# Reading a Charged Edge: an Antibody against Staphostatin B

How does an antibody hold a surface that offers charge and grease side by side? The target is staphostatin B, a bacterial inhibitor of the cysteine protease staphopain B. The site mixes basic arginines and a lysine with acidic side chains, and sets a phenylalanine, a tyrosine and a proline among them. A binder must answer the charges without wasting the few greasy footholds.

The structures and the binding effects here are computed, not measured, and may be mistaken.

Target sequence: MYQLHFIHINDDALTLTKSKQDTIHLFIGNWINPSAQKSISIRTGVDTNHNQYQILQIDTEHQRIKLTSEEDPQLMYILDYEDTNHIFIQTSVKNSYGTSRPIRYEKF

Starting antibody, heavy chain (HC) and light chain (LC): VH: EVQLQQSGAELARPGASVKLSCKASGYTFTKYGIQWVKQRPGQGLEWIGAIFPKDGETRYIQNFKGKATLTADKSSSTAYMQLSSLASEDSAVYYCAREDFLSSGSITDYWGQGTSVTVSS VL: DIVMTQSPASLSMAIGEKVTIRCITSTDVGKDVNWYQQKPGEPPKLLISETTKLQPGVPSRFSSSGYGTDFVFTIENMLSEDVADYYCLQDLYYPYTFGGGTKLEIK

Predicted structure:
Amino acid sequence: MYQLHFIHINDDALTLTKSKQDTIHLFIGNWINPSAQKSISIRTGVDTNHNQYQILQIDTEHQRIKLTSEEDPQLMYILDYEDTNHIFIQTSVKNSYGTSRPIRYEKF
Amino acid sequence: EVQLQQSGAELARPGASVKLSCKASGYTFTKYGIQWVKQRPGQGLEWIGAIFPKDGETRYIQNFKGKATLTADKSSSTAYMQLSSLASEDSAVYYCAREDFLSSGSITDYWGQGTSVTVSS
Amino acid sequence: DIVMTQSPASLSMAIGEKVTIRCITSTDVGKDVNWYQQKPGEPPKLLISETTKLQPGVPSRFSSSGYGTDFVFTIENMLSEDVADYYCLQDLYYPYTFGGGTKLEIK
Repeated sequence: MYQLHFIHINDDALTLTKSKQDTIHLFIGNWINPSAQKSISIRTGVDTNHNQYQILQIDTEHQRIKLTSEEDPQLMYILDYEDTNHIFIQTSVKNSYGTSRPIRYEKF
Repeated sequence: EVQLQQSGAELARPGASVKLSCKASGYTFTKYGIQWVKQRPGQGLEWIGAIFPKDGETRYIQNFKGKATLTADKSSSTAYMQLSSLASEDSAVYYCAREDFLSSGSITDYWGQGTSVTVSS
Repeated sequence: DIVMTQSPASLSMAIGEKVTIRCITSTDVGKDVNWYQQKPGEPPKLLISETTKLQPGVPSRFSSSGYGTDFVFTIENMLSEDVADYYCLQDLYYPYTFGGGTKLEIK
């Protein structure tokens, strides 16, 4: 059984260029890592269940975004695009041990 | 076949700098990380740091910040480590190794042959 | 940084005996512990990844178990070719960290 996690990206507070919007859209969808038995749903919009994430950075050149949790501001995710079926996710907790290695997720 | 070919042995004086190379072949250089590991004679393995050739991002263990500088050249598929302000404790074998993000996160068994650095007064 | 406490530092075993090496991590690393074997003059060789994944060509007498902070590596029926140094590594968080190593010798 997979652990399901939701990431709702709050993009309402930002005026985004088309290229930045396109970069965010690379990550929208449902993603799994079978080895870790984890799944992640990435969406835009507001979630009443405290799964909101603020955008810290959009790197259109490297197809990367950095997010911080609104519920836990010390928690950061780094999302890297590989291709239409694969992304990498790194987790970082501020003032703790370092950033995780890139962990690969596949689209389902 | 995946290969990591390291540069030859270095002999240096205290206070000098050396630049070691690690040339990758047999795979897409920008899709994998390159790690560096130190081993002094008769001692254990010490992780130094990693570089991601795609964007040049680096990670270092604290003891090697300011000592080691990792770079990569995408056009030649070569990673470099510069060691500065050499001292006797820097005399060691230095390995490069490929970090495979496409499998379950393990370090693969693709290591360079090692480069010996000797610092002598 | 995550500290990997590996024990024992050295071990002398007779052929056919069971070898046990432990690694304790300073924080939860899930199943992200790897085991390496190193013989003199050679680079390290990966034996086991993700605590239990035996690498291709590695004999089944090698095994490992654990989760979180407490990990055990085992060689059943030690052979002379198993004389080497052994290292655990956590690879969940940067910087990666090795255990101090275990020198395995024939008694």

Residues are numbered sequentially along each chain, not by an antibody scheme. The starting antibody is the first parent sequence; a substitution joins it only when the prediction improves.

## 1. Two tyrosines in CDR-L3

Q: What happens if LC Y93A removes one aromatic ring while LC Y96F keeps another but drops its hydroxyl?

A: The modelled interaction gets much weaker, and the parent sequence stands. LC Y93 packs against the target's Y97 and S100, and LC Y96 against its R101. With both changed, the model no longer places the loop reliably. Losing the Y93 ring may matter, since alanine offers little surface, but the pair cannot be separated.

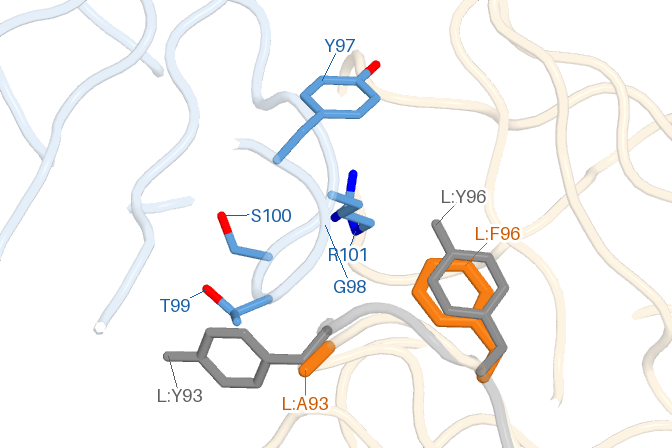
Close-up of LC Y93A, with the old side chain gray, the new one orange and the target's Y97, G98, T99, S100 and R101 blue. Only one of the repeated predictions is pictured each time, with dashes for its possible hydrogen bonds; only those that persist from model to model count as bonds in the text.

## 2. One extra methyl in CDR-H3

Q: Does HC S104T, which keeps the hydroxyl and adds a methyl group, change anything?

A: It is predicted to be neutral, so the parent sequence is kept. Serine and threonine alike make only slight contact with the target's S35. With so little at stake in this pose, a small change in size probably has little to act on.

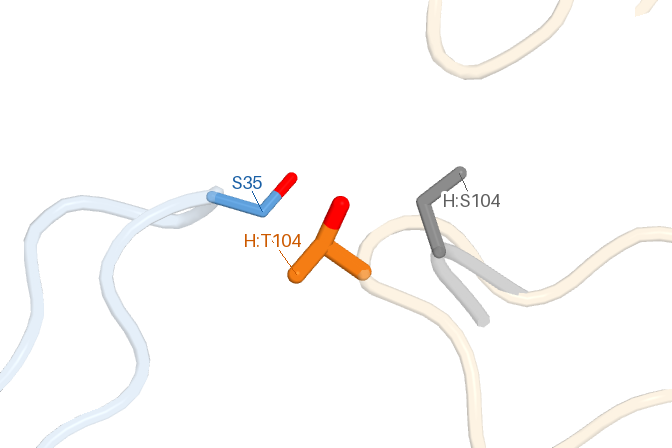
Close-up of HC S104T beside the target's S35.

## 3. Polar replacements in both chains

Q: Can HC F101H in CDR-H3 and LC Y94Q in CDR-L3 trade aromatic side chains for more polar ones?

A: The pair is strongly disfavored by the calculation and is dropped. HC H101 still packs on the target's F88 and P102, as phenylalanine does. LC Q94 keeps the paired backbone hydrogen bonds with T99 but loses the packing on S100 and R101. That lost surface is a plausible cause, though not an isolated one; a new salt bridge from HC E57 to R64 does not rescue the round.

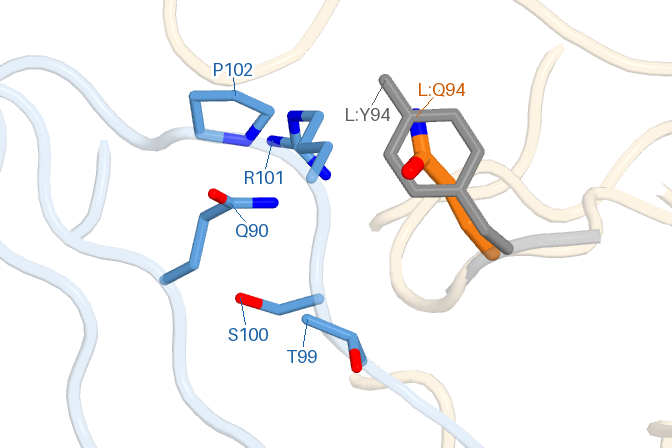
Close-up of LC Y94Q with the target's Q90, T99, S100, R101 and P102.

## 4. Leucine or asparagine beside an arginine

Q: Is the greasy side chain needed at the tip of CDR-H3, or will HC L102N do?

A: The prediction shows no real difference, and the parent sequence remains. Leucine packs on the target's R104, while asparagine only grazes it. This packing seems to contribute little, perhaps because asparagine's polarity is also acceptable near a charged side chain.

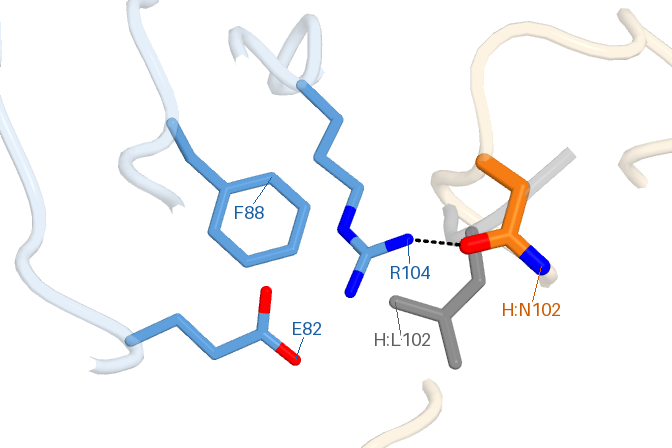
Close-up of HC L102N with the target's E82, F88 and R104.

## 5. A hydroxyl added, a ring removed

Q: What if HC F101Y keeps its ring and gains a hydroxyl, while LC Y94L gives up its ring but stays greasy?

A: The pair falls far behind in the prediction, so neither substitution is carried forward. The parent contacts are HC F101 on the target's F88 and P102, and LC Y94 on S100 and R101, with backbone pairing to T99. The model finds no dependable placement for either replacement. These contacts cannot say which one does the damage.

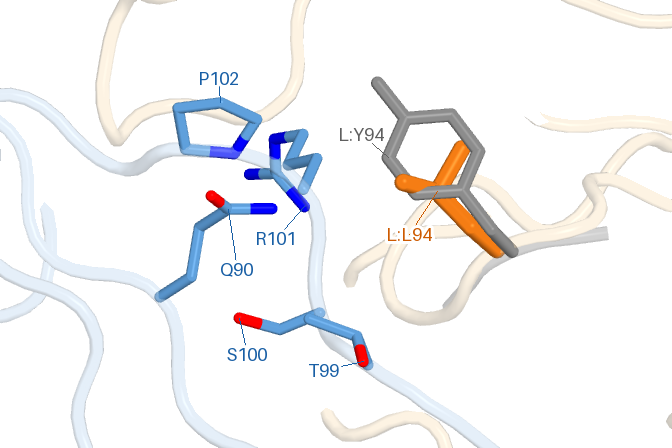
Close-up of LC Y94L with the target's Q90, T99, S100, R101 and P102.

## 6. An arginine becomes a tyrosine

Q: How does the surface respond to HC R59Y in CDR-H2, combined with LC L92I, a change of greasy shape in CDR-L3?

A: The pair comes out ahead in the prediction, and both substitutions enter the parent sequence. HC R59 hardly meets the target's Q90; Y59 hydrogen-bonds to it and packs on T99. LC I92 keeps leucine's paired backbone hydrogen bonds with R101. HC K54 also gains packing on H62 and a salt bridge with D80, while LC E50 loses its hydrogen bond to S35. Tyrosine's mix of ring and hydroxyl may suit this spot, but the credit remains shared.

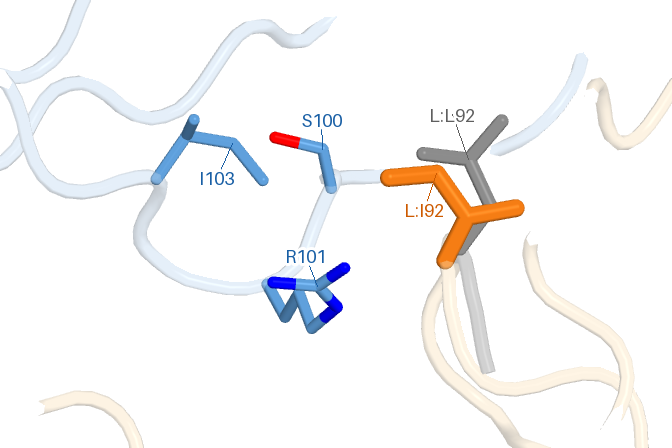
Close-up of LC L92I with the target's S100, R101 and I103.

## 7. Flexible grease in CDR-H3

Q: Will HC L102M and LC Y94L preserve enough greasy contact?

A: The pair is predicted to be strongly deleterious, and the parent sequence holds. HC M102 packs on the target's R104 but loses the backbone hydrogen bond that L102 makes there. LC L94 keeps its pairing with T99 and packing on R101, but not on S100. HC Y59 also stops packing on T99, and LC T27 loses a hydrogen bond to Y97. Leucine's lack of an aromatic ring may contribute, but several contacts change together.

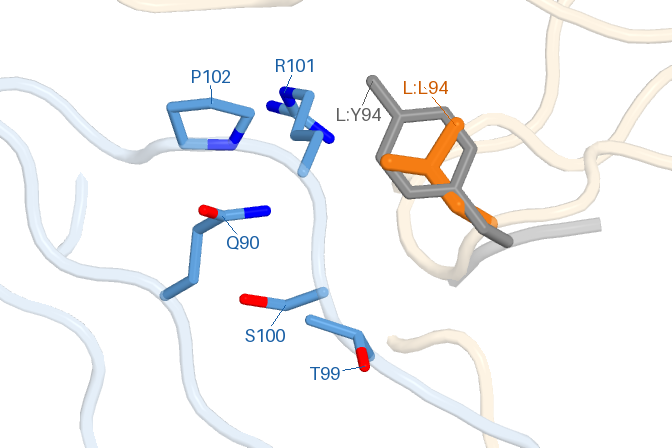
Close-up of LC Y94L with the target's Q90, T99, S100, R101 and P102.

## 8. Removing a positive charge, adding a negative one

Q: Could LC K31S in CDR-L1 and LC Y94E in CDR-L3 work near an arginine-rich edge?

A: The modelled interaction weakens greatly, so both are set aside. LC K31 hydrogen-bonds to the target's S35, to its side chain and its backbone; LC Y94 packs on S100 and R101. Neither replacement settles into a trustworthy pose. An acid near R101 might look attractive, yet charge alone evidently does not make this pair work.

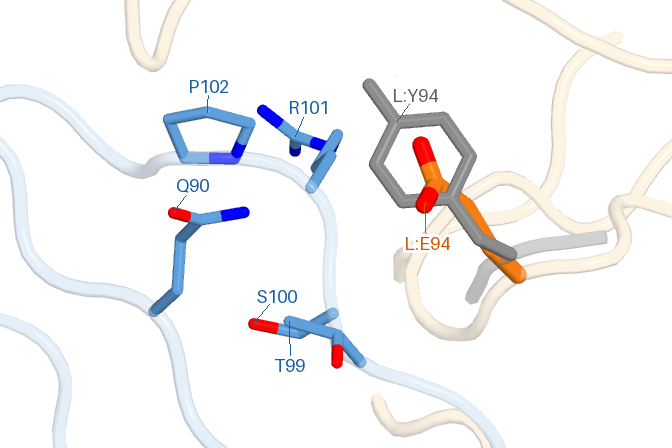
Close-up of LC Y94E with the target's Q90, T99, S100, R101 and P102.

## 9. Arginine facing arginine

Q: Does HC L102N remain acceptable when LC D91R reverses a charge in CDR-L3?

A: The round ends level with the parent sequence, which is retained. HC N102 gives up the backbone hydrogen bond to the target's R104. LC R91 keeps D91's backbone hydrogen bond to R101 and packs on it, but brings two positive charges close together. The added packing may offset that repulsion. Small gains and losses elsewhere leave the balance unresolved.

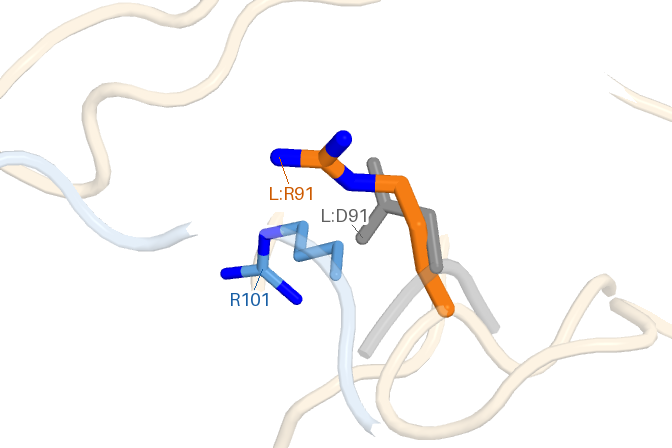
Close-up of LC D91R with the target's R101.

## 10. Giving up an acid

Q: What does HC D55A do in CDR-H2, where the target presents a basic residue?

A: This single substitution is favored by the calculation and becomes part of the parent sequence. HC D55 packs on the target's H62 and R64 and forms a salt bridge with R64. A55 keeps only the packing on H62, but HC E57 now forms the salt bridge with R64. The likely lesson is that a nearby acid can meet the same charge, making D55 dispensable.

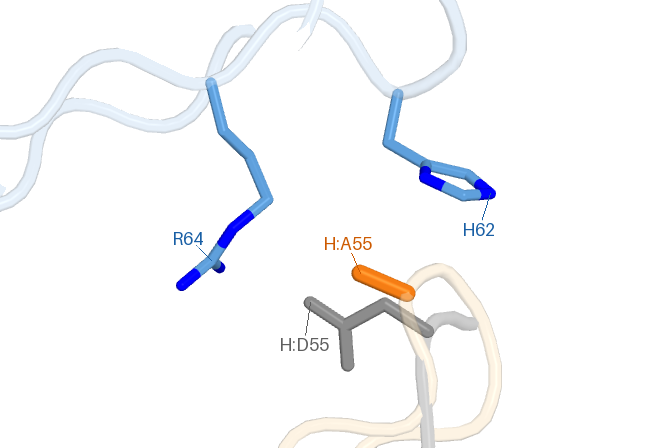
Close-up of HC D55A with the target's H62 and R64.

## 11. A smaller greasy residue and a lost charge

Q: Can HC F101V in CDR-H3 and LC D91N in CDR-L3 do the work with less bulk and less charge?

A: Yes, the modelled interaction gets stronger, and both substitutions are carried forward. HC V101 still packs on the target's F88 and P102. LC N91 preserves the backbone hydrogen bond to R101. Alongside these, HC E57 gains a salt bridge with K66, and HC L102 packs on F88. Compact grease appears sufficient at 101, though the gain belongs to the pair.

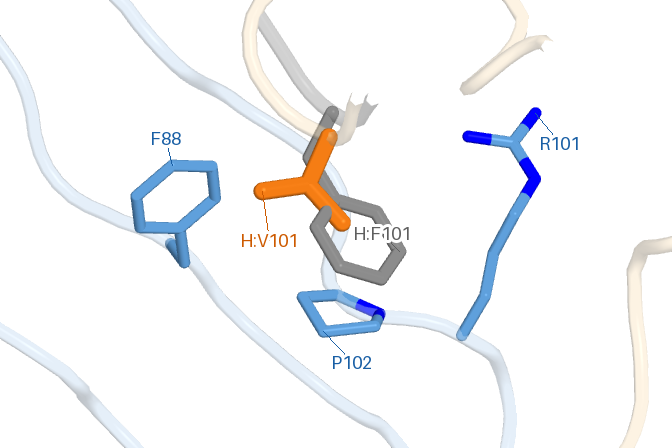
Close-up of HC F101V with the target's F88, R101 and P102.

## 12. Grease in place of lysine

Q: What if HC K54L in CDR-H2 and LC Y94I in CDR-L3 both favor aliphatic side chains?

A: The pair drops far behind in the prediction; the parent sequence is unchanged. HC K54 hydrogen-bonds around the target's H62 and Y81 and forms a salt bridge with D80. L54 packs on E82 and F88 instead. LC I94 keeps its T99 pairing and contacts with S100 and R101, but loses P102. Leucine cannot replace lysine's charge, a likely part of the cost.

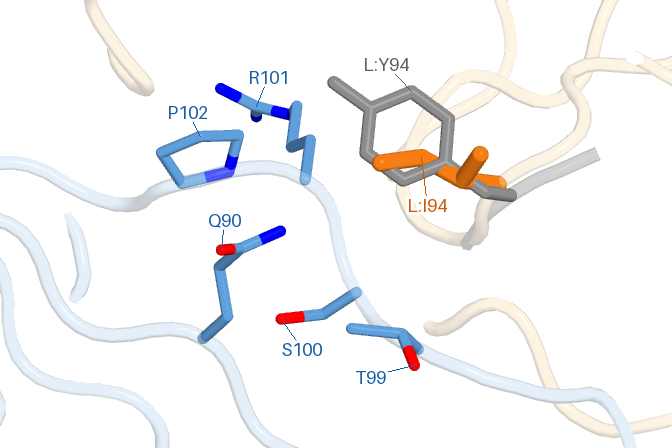
Close-up of LC Y94I with the target's Q90, T99, S100, R101 and P102.

## 13. Two earlier residues return

Q: Do HC Y59R and LC I92L, which restore the starting residues, still fit the changed antibody?

A: They are strongly disfavored by the calculation and are not adopted. HC R59 only brushes the target's Q90 and T99, losing tyrosine's hydrogen bond and packing. LC L92 retains the backbone pairing with R101, while HC K54 loses its salt bridge with D80. This agrees with the earlier gain from the opposite pair, but still does not divide the effect between them.

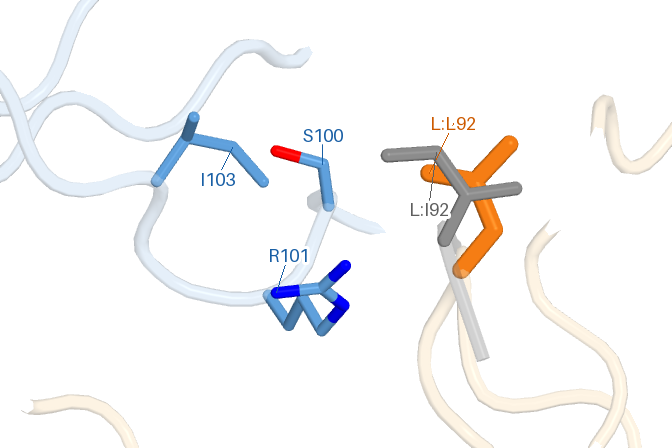
Close-up of LC I92L with the target's S100, R101 and I103.

## 14. A shorter side chain and a new acid

Q: Can HC K54T in CDR-H2 and HC S104E in CDR-H3 maintain the polar network?

A: The pair is predicted to be highly deleterious, and the parent sequence continues. HC T54 has only faint contact with the target's H62 and loses lysine's salt bridge with D80. HC E104 packs on S35 where S104 hydrogen-bonds to it. HC E57 also loses K66, and LC E50 loses S35. Threonine's missing positive charge is a plausible contributor.

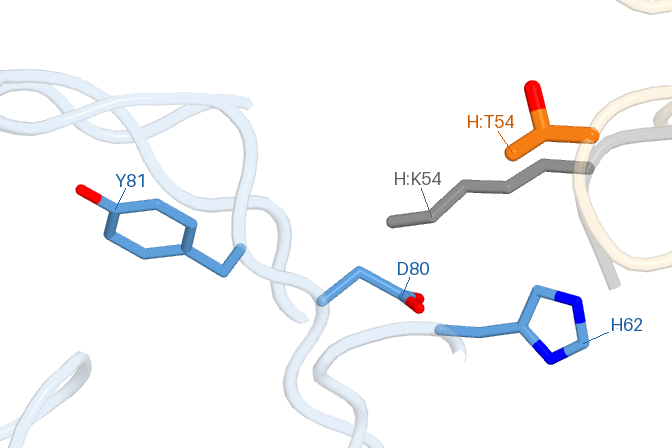
Close-up of HC K54T with the target's H62, D80 and Y81.

## 15. Fewer aromatic rings

Q: Are rings needed at both positions changed by HC F52L in CDR-H2 and LC Y96N in CDR-L3?

A: The modelled interaction becomes far weaker, so the parent sequence survives. HC L52 still packs on the target's P102, as F52 does. LC N96, however, has no stable contact in place of Y96's packing on R101, and HC S106 stops packing there too. The lost aromatic surface at 96 may matter, but this round does not isolate it.

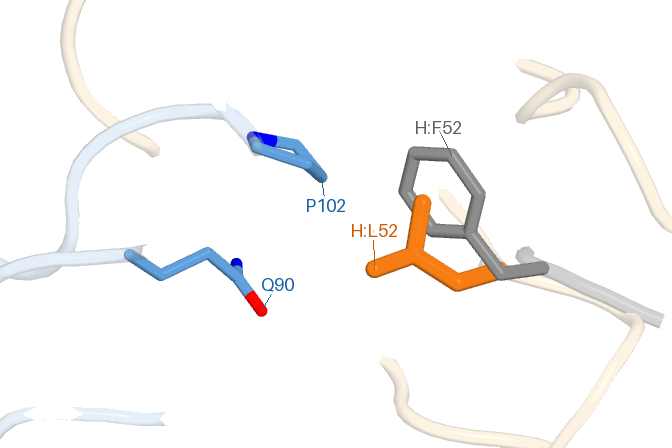
Close-up of HC F52L with the target's Q90 and P102.

## 16. From serine to tryptophan

Q: Does HC S106W, a much larger side chain in CDR-H3, find more to hold?

A: It comes out behind in the prediction, and serine is kept. HC S106 hydrogen-bonds to the target's R101 and packs on it; W106 holds no lasting contact. LC E50 also loses its hydrogen bond to S35. Tryptophan's bulk probably does not fit the space serine uses.

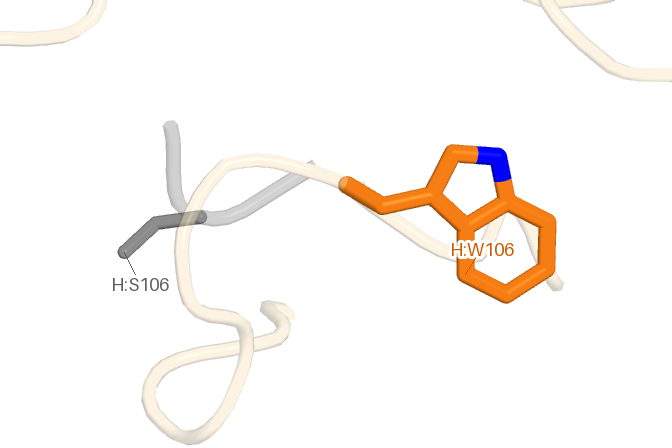
Close-up of HC S106W, with the old binder laid onto the new pose and no target residue close enough to be drawn.

## The antibody that emerges

The overall best is the parent sequence from round 11, predicted to be far better than the start. It carries HC D55A, HC R59Y, HC F101V, LC D91N and LC L92I.

Final antibody: VH: EVQLQQSGAELARPGASVKLSCKASGYTFTKYGIQWVKQRPGQGLEWIGAIFPKAGETYYIQNFKGKATLTADKSSSTAYMQLSSLASEDSAVYYCAREDVLSSGSITDYWGQGTSVTVSS VL: DIVMTQSPASLSMAIGEKVTIRCITSTDVGKDVNWYQQKPGEPPKLLISETTKLQPGVPSRFSSSGYGTDFVFTIENMLSEDVADYYCLQNIYYPYTFGGGTKLEIK

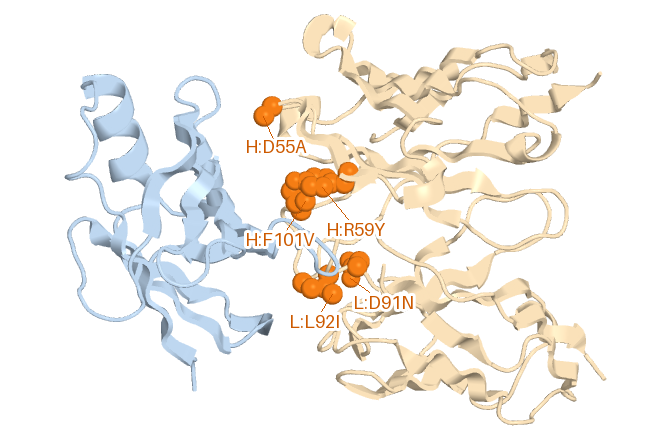
The whole final complex, with the target pale blue, the binder pale orange and the side chains that differ from the start shown as orange spheres.

## What this target wants from a binder

The predictions favor a positive side chain at HC 54 to meet the target's D80, and an acid at HC 57 to meet R64 and K66. A second acid at HC 55 seems unnecessary. Tyrosine suits HC 59, beside Q90 and T99, better than arginine in the pairs tried, while compact valine serves HC 101 against F88 and P102.

On the light chain, they favor keeping tyrosines at 93, 94 and 96 around Y97, S100, R101 and P102. Every replacement at 94 fails, whether polar, acidic or aliphatic, but always with a partner. LC K31 is worth keeping for S35, with the same caution. LC 91 looks tolerant because its backbone makes the hydrogen bond to R101; asparagine appears in a winning pair.

HC 102 tolerates asparagine, and HC 104 tolerates threonine in the starting antibody. Small serine is preferred at HC 106. The changes to avoid are losing lysine at HC 54, stripping the light chain's tyrosines, and forcing bulk into HC 106.